Side-chain edits in a minibinder against a Paenibacillus response regulator receiver protein

The site on this Paenibacillus response regulator receiver protein poses a mixed chemical problem. Leucine, isoleucine, proline and cysteine side chains lie among arginines, asparagines and a glutamate, so a binder has to cover nonpolar surface while leaving the neighboring polar groups with either a partner or access to water.

Target sequence: MEKQQDTILISAPTKAGEAFIRQLLLREIPFAVLANNPAEGERASRLGCKDVIMIDTRDEQTWVLPERPIGKVFLFENSLNLCCRYLRICRTWTSASIYVITNSGNPRLIYRGLGADVVLHTNHDRVDFLIAALLD

Starting minibinder, 65 residues: DEEFTEKELKIYFKVIKKQLKLLKNSEDSKIYMKKILKYLSKWGKKYYKKMIKYLKKNGLEYLLN

A model of the two together, with the target as the first chain:
């Protein structure tokens, strides 16, 4: 019972993140969504997400390893603070690749230093190239 | 959005220094330093001054030009 697929994790507070989630739902690829407050959890549910992991990014004692194996992580960045906290959390949860997708001028190398394997700077909502990363 | 805690600022300051050491060409290092100093000034005078002092002490002052 050891060869279960690791859970794909997504934080998607951006339009690009929503587009990525819609692509995964369309392709019936299972995933979980990170939410740091009830409003983000509700937003994920409205998109059709069935698996939401609530986390309090303000309280490190609550950053408990989920009771499931975590695989690749996709963080759609809209805030330096939140992205840095999610990186610190998720890097302890998985050894798989962590992707940060950003459309801001935030310093991408701090994200790499916190454990991101790939930092993609994009100014559009097209996410087809990320689906290829999943199928890798 | 939310302010970083002092614990977080210490962690991120260490990360910034490590990433600077990994950059291999001086043009990329100068670009990185300009962006970082801008963010450190938002964190407060303390960390901005600490970075300047670190650069001077370690022979990296050329990154300020």

All structures and outcomes here are computed rather than measured, and real binding may differ.

In the starting model, the binder's N-terminal loop and the beginning of helix 1 meet target Glu60, Asn81, Arg85 and Arg88. Helix 1 continues across target Leu109, Ile110, Gly113 and Leu114, while helix 2 lies against target Leu80, Asn106, Pro107 and Leu109. Each design is made from, and compared with, the best sequence so far, called the baseline. Its edits carry forward only if it becomes the new baseline.

1. E2Q/Q19H reduces predicted binding. In the baseline, binder loop residue Glu2 forms a salt bridge with target Arg85, lies against Arg58 and makes a backbone hydrogen bond to Asn81, while Gln19 in helix 1 touches target Gly113. The edited binder cannot be placed reliably, so its contacts are unknown and neither edit can be singled out.

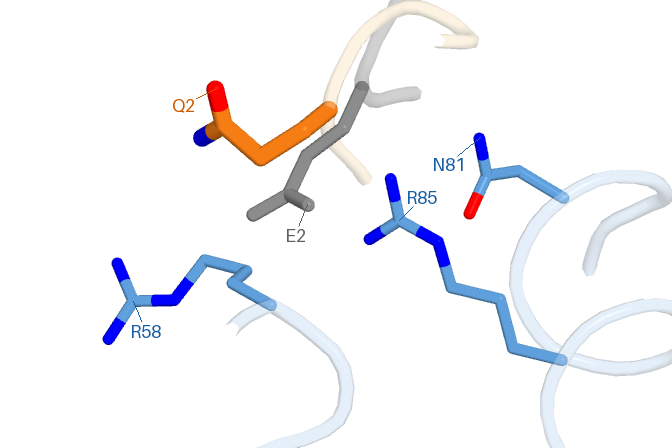
E2Q beside target Arg58, Asn81 and Arg85, with the old side chain gray, the new one orange and target residues blue. These views use one predicted model apiece and draw its polar contacts as dashes; a bond that most other predictions lack is treated as absent in the text.

2. Y12A is disfavored by the calculation. Binder Tyr12, in helix 1, rests against target Cys84, Arg88 and Leu114, and with alanine there the model finds no dependable arrangement of the complex. A methyl group cannot span the same surface, which suggests that the large side chain anchors the helix.

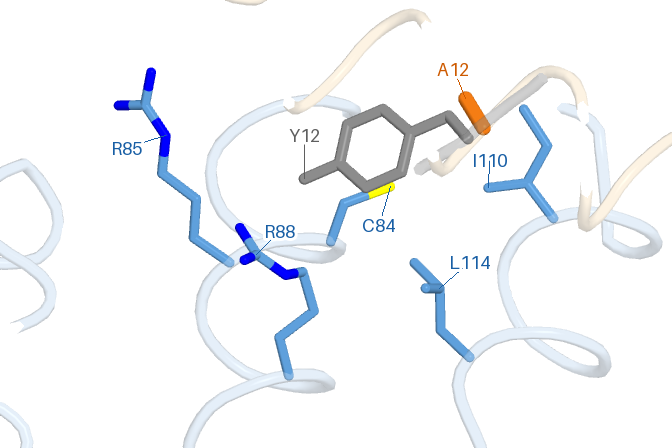
Y12A with target Cys84, Arg85, Arg88, Ile110 and Leu114.

3. Q19E/Y32Q improves predicted binding and becomes the baseline. Binder Glu19 keeps the contact with target Gly113 and adds Leu109 and Arg112, whose positive charge may suit it, although no salt bridge is seen. In helix 2, Gln32 retains the tyrosine's contact with target Leu109, and also touches Arg108 and hydrogen-bonds to its backbone. Elsewhere, binder Asp28 gains a salt bridge to target Arg108, Asp1 a hydrogen bond to target Ser79, and Lys35 a contact with target Gly105. Either edit, or both, may be responsible.

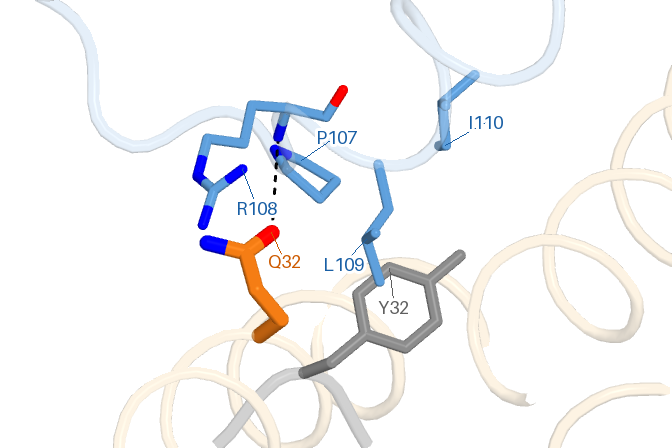
Y32Q with target Pro107, Arg108, Leu109 and Ile110.

4. With E3Q, predicted binding is essentially unchanged, and the baseline stays. Glutamate and glutamine at this binder loop position both only graze target Asn81 and Arg85, so the charge appears to contribute little.

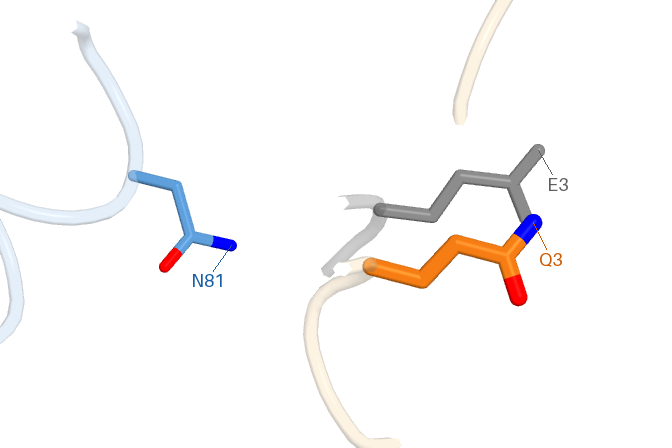
E3Q near target Asn81.

5. E2D/D28E makes no clear difference to predicted binding and is not kept. The shorter binder Asp2 gives up target Arg58 and Arg85 and only brushes Asn81, but neighboring Glu3 takes over the backbone hydrogen bond. In the loop between the binder's helices, Glu28 preserves the salt bridge to target Arg108. The Glu2 contacts seem dispensable, unless other changes offset their loss.

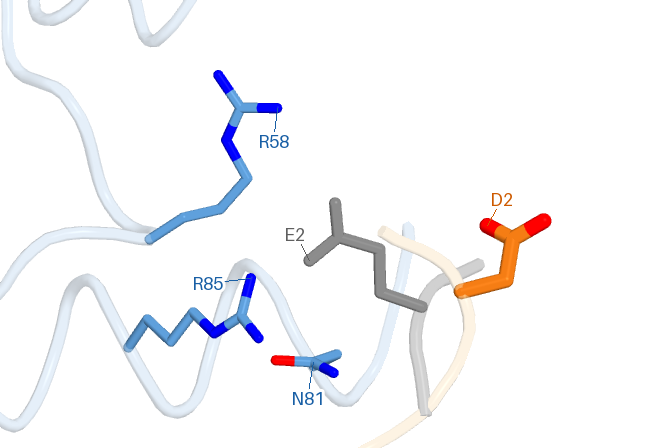
E2D with target Arg58, Asn81 and Arg85.

6. The calculation disfavors E19L/D28T. Binder Leu19 still covers target Leu109 and Gly113 but no longer reaches Arg112, and Thr28 loses the salt bridge to target Arg108. Each edit removes a negative charge near an arginine, and either loss could account for the result.

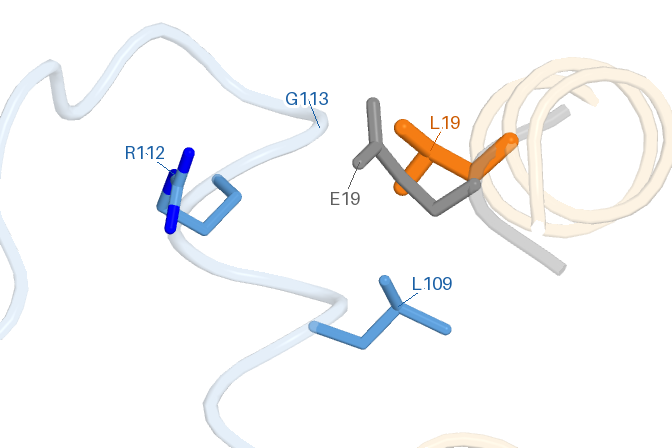
E19L with target Leu109, Arg112 and Gly113.

7. K7Q/W43I lowers predicted binding. Binder Lys7, in helix 1, pairs with target Glu60 while sitting near the like charge of Arg88, and Trp43, in helix 2, lightly touches target Ile110. Neither replacement holds a contact, and binder Tyr39 also lets go of target Asn106 and Pro107. Any relief of repulsion from Arg88 is apparently outweighed by these losses.

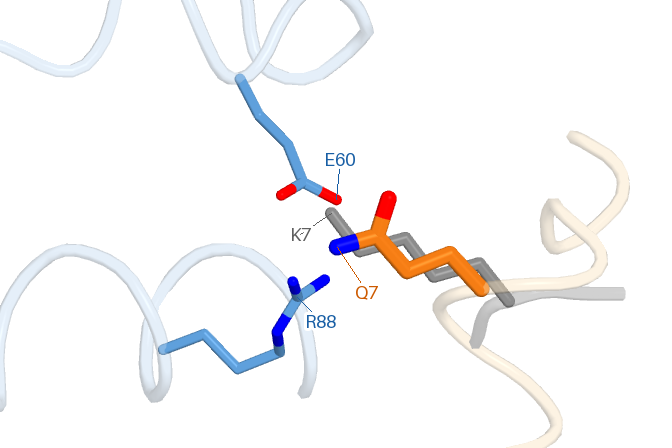
K7Q with target Glu60 and Arg88.

8. F4V/L23V is favored by the calculation, and both edits carry forward. In the binder's N-terminal loop, Val4 keeps target Asn81 but gives up the phenylalanine's contacts with Leu80 and Cys84. In helix 1, Val23 falls short of target Leu109. Meanwhile binder Ile11, Val15 and Trp43 gain contacts with target Arg88, Leu114 and Leu80, respectively, and binder Glu2 disengages. The smaller side chains may let the helices settle more closely, since the local losses alone do not explain the gain.

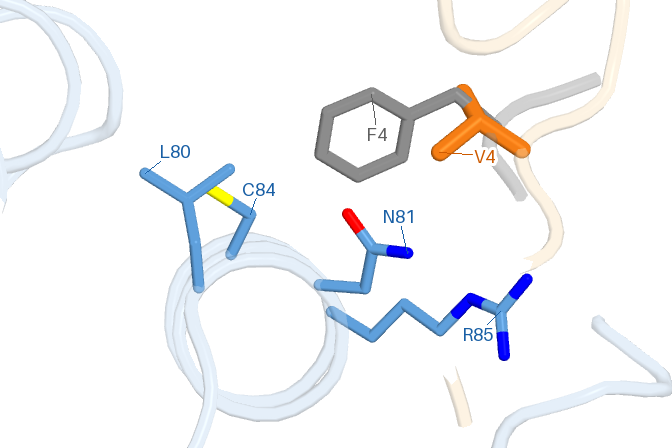
F4V with target Leu80, Asn81, Cys84 and Arg85.

9. For I11V/D28E, predicted binding is reduced. Shortening binder Ile11 in helix 1 removes its packing against target Arg88 and leaves a glancing contact with Leu114, while Glu28 keeps the salt bridge to target Arg108. Hydrogen bonds from binder Lys35 and Tyr39 to target Gly105 and Asn106 also disappear. Because design 5 tolerates D28E, I11V is the likelier cause, though it is not tested alone.

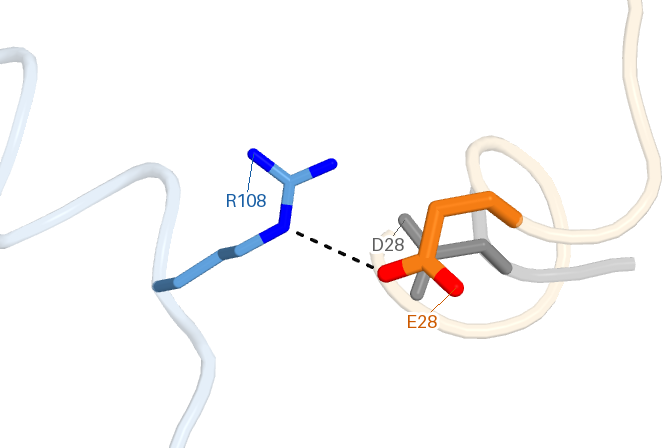
D28E near target Arg108.

10. E2V/Y12E is disfavored in the model. Binder Val2 gains packing and a backbone hydrogen bond at target Asn81, but Glu12 merely skims the surface where tyrosine covers target Cys84, Ile110 and Leu114. A carboxylate is a poor match for that nonpolar patch, and design 2 also points to position 12 as the probable source of the loss.

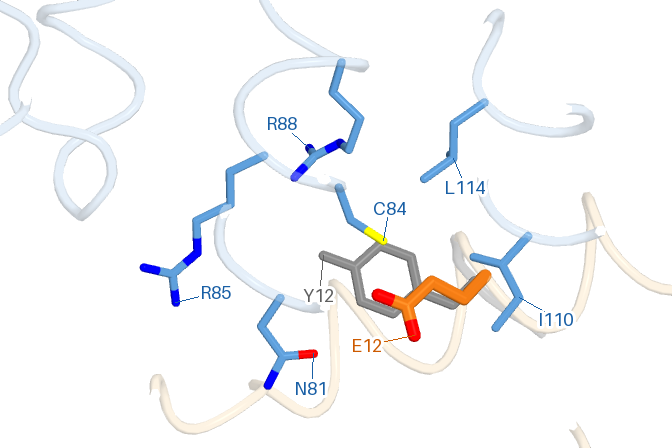
Y12E with target Asn81, Cys84, Arg85, Arg88, Ile110 and Leu114.

11. Y39L improves predicted binding and joins the baseline. Binder Tyr39, in helix 2, touches target Leu80 and hydrogen-bonds to Asn106, whereas leucine packs against both Leu80 and Pro107. Binder Val23 also reaches target Leu109, although Lys35 loses its hydrogen bond to target Gly105 and Trp43 leaves target Leu80. This single edit suggests that a compact aliphatic fit is worth more here than the hydrogen bonds given up.

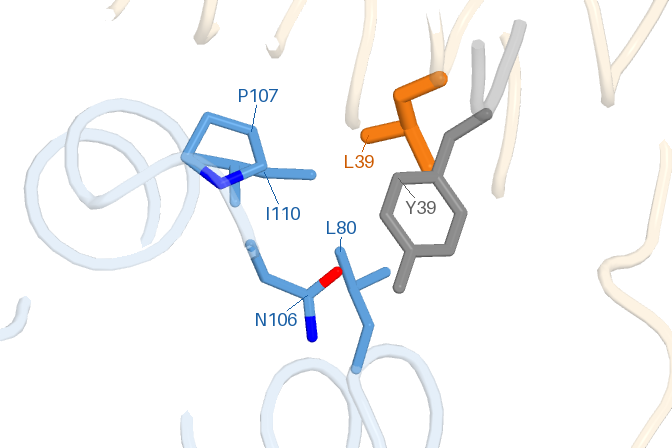
Y39L with target Leu80, Asn106, Pro107 and Ile110.

12. With L20Y/K35S, predicted binding falls. Binder Tyr20, in helix 1, makes fuller contact with target Leu109 than leucine does, and Ser35, in helix 2, stays on target Pro107 while exchanging packing at Gly105 for a hydrogen bond to its backbone. However, binder Val23 and Ile36 lose target Leu109, and Glu19 loses target Arg112. The bulky ring may displace its neighbors, but the serine could also contribute.

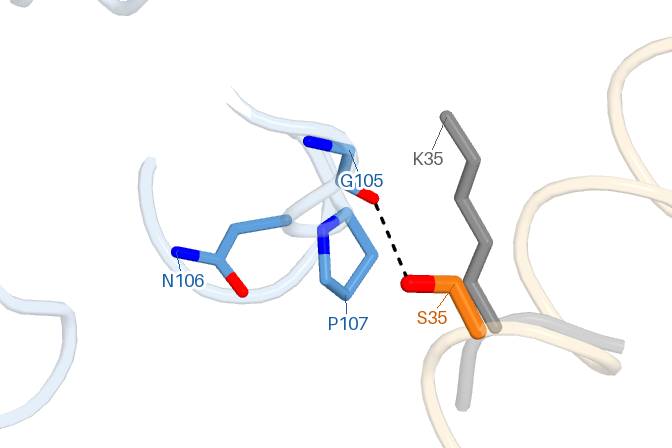
K35S with target Gly105, Asn106 and Pro107.

13. E19Q/D28N reduces predicted binding. The amides nearly preserve the shapes of the acids, yet binder Gln19 loses target Arg112, Asn28 loses the salt bridge to target Arg108, and Ile16 comes off target Ile110. Together with design 6, this implies that negative charge matters at one or both edited positions.

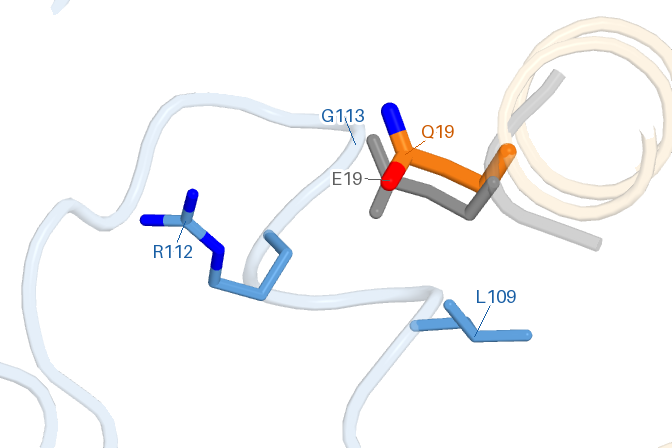
E19Q with target Leu109, Arg112 and Gly113.

14. D28K/L39Y is strongly disfavored by the calculation. Binder Lys28 replaces the acidic partner of target Arg108 with a like charge and makes no lasting contact. Tyr39 keeps target Leu80 but loses Pro107, and binder Ile11 leaves target Arg88. Undoing the edit of design 11 probably adds to the cost of the broken salt bridge.

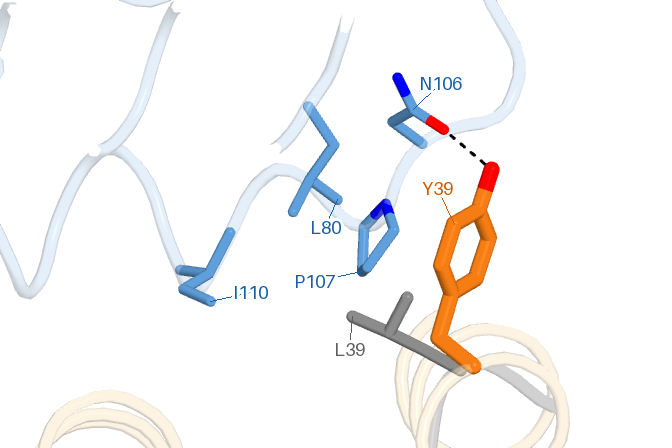
L39Y with target Leu80, Asn106, Pro107 and Ile110.

15. I36E/L39W greatly reduces predicted binding. In helix 2, binder Glu36 retains the isoleucine's contacts with target Pro107 and Leu109 and adds hydrogen bonds to the backbone of Leu109 and Ile110. Trp39 keeps target Leu80 and trades Pro107 for Ile110, while binder Ile11 and Val23 lose their packing. The local contacts do not explain so large a drop, which may reflect the cost of stripping water from a carboxylate or of accommodating the indole ring.

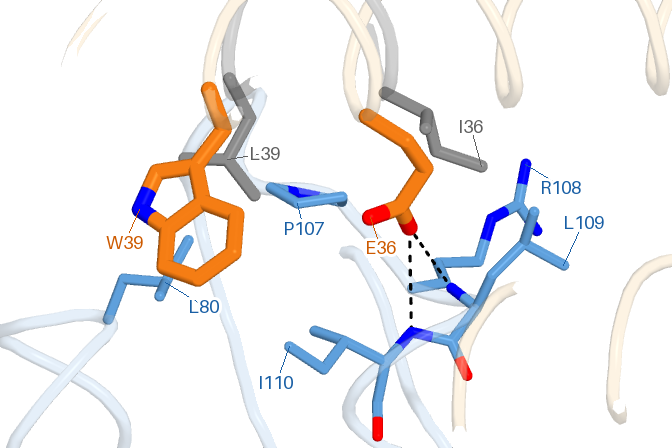
I36E/L39W with target Leu80, Pro107, Arg108, Leu109 and Ile110.

16. For Y12G/Q32L, predicted binding is sharply reduced, and no reliable model of the complex emerges. Glycine removes the binder side chain that hydrogen-bonds to target Asn81 and covers Cys84, Ile110 and Leu114, and it may also destabilize helix 1. The leucine side chain cannot reproduce the hydrogen bond from binder Gln32 to the backbone of target Arg108. The two effects cannot be separated.

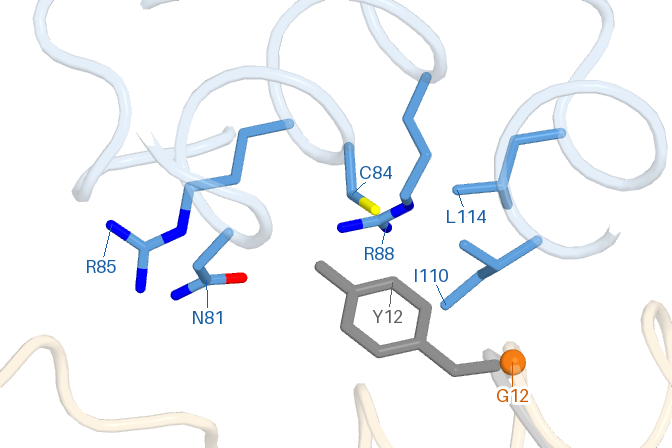
Y12G laid onto the earlier design's pose, with target Asn81, Cys84, Arg85, Arg88, Ile110 and Leu114.

17. The calculation favors I31E/I36V, which becomes the baseline. Binder position 31, in helix 2, has no persistent target contact as either residue, and Val36 keeps target Pro107 while releasing Leu109. Binder Leu20 now packs against that leucine, and Trp43 against target Ile110. A smaller residue at 36 may permit this adjustment, and Glu31 may complement the arginine-rich site from a distance, but the contacts do not establish either explanation.

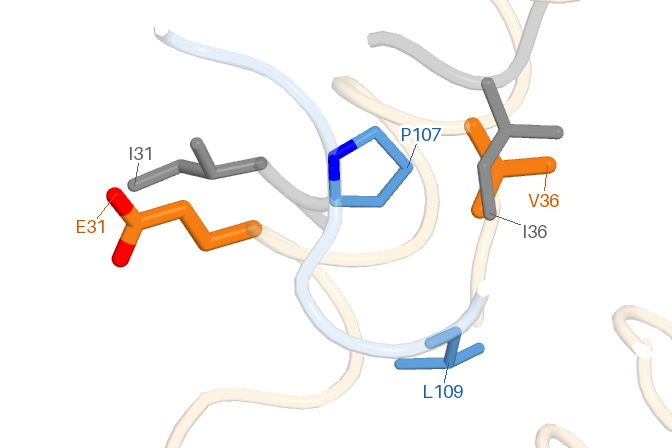
I31E/I36V with target Pro107 and Leu109.

18. K7Q/K35Y causes a large loss of predicted binding. Binder Tyr35 adds target Gly105 to the existing Pro107 contact, but Gln7 forfeits the salt bridge to target Glu60, and Trp43 leaves target Ile110. K7Q is shared with design 7, which suggests that this salt bridge matters, although a second edit accompanies it each time.

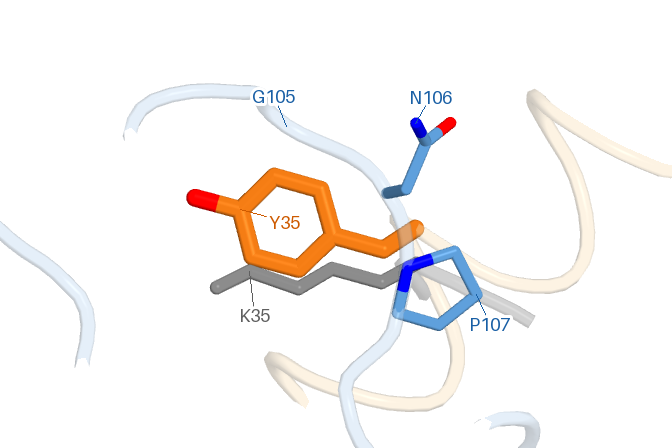
K35Y with target Gly105, Asn106 and Pro107.

19. E8Q/Y12F is heavily disfavored by the calculation. Binder Glu8, in helix 1, forms a salt bridge with target Arg85 and a hydrogen bond with Asn81, and glutamine keeps neither. Phe12 still covers target Cys84 and Ile110, but lacks the hydroxyl that bonds to Asn81 and also loses Leu114. Binder Val4 leaves target Asn81 as well. These conservative edits appear jointly to dismantle the polar network around that asparagine.

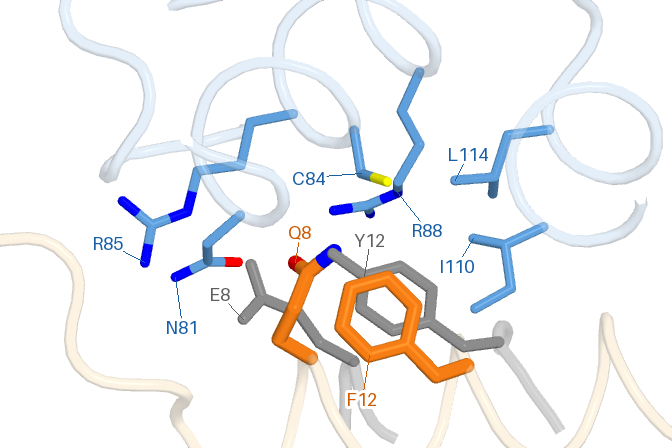
E8Q/Y12F with target Asn81, Cys84, Arg85, Arg88, Ile110 and Leu114.

The best design overall is design 17, which carries F4V/Q19E/L23V/I31E/Y32Q/I36V/Y39L. Its predicted binding is much improved over the start, and its interface is modelled with confidence.

Final sequence: DEEVTEKELKIYFKVIKKELKLVKNSEDSKEQMKKVLKLLSKWGKKYYKKMIKYLKKNGLEYLLN

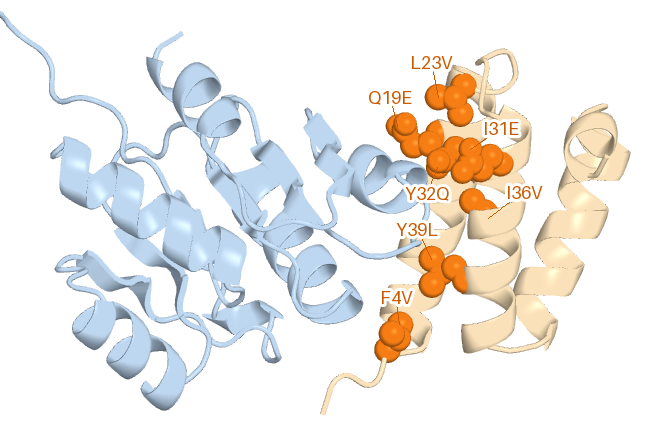
The whole final complex, with the target pale blue, the binder pale orange and side chains that differ from the start as orange spheres.

Against this target, the predictions favor a nonpolar center built around binder Tyr12, whose ring covers target Cys84, Ile110 and Leu114 and whose hydroxyl can reach Asn81. Binder Val15, Ile16, Leu20 and Val23 extend this surface over target Leu109, Ile110, Gly113 and Leu114. On helix 2, leucine is preferred to tyrosine at position 39, against target Leu80 and Pro107, with Val36 and Trp43 packing on either side. Valines at binder positions 4, 23 and 36 all occur in favored designs, though only as members of paired edits.

Around this center, the predictions favor matched polar partners: binder Lys7 for target Glu60, Glu8 for target Arg85 and Asn81, Glu19 beside target Arg112, an acid at 28 for target Arg108, and Gln32 for the backbone of that arginine. These assignments also rest on paired edits. Charge at binder positions 2 and 3 appears less important.

The predictions disfavor replacing binder Tyr12, and they disfavor designs that neutralize or reverse the matched charges, shorten Ile11, put an acid at 36, or place aromatic rings at 20, 35 or 39. An added hydrogen bond or contact is not sufficient evidence of progress, because several disfavored designs gain one locally while losing packing elsewhere.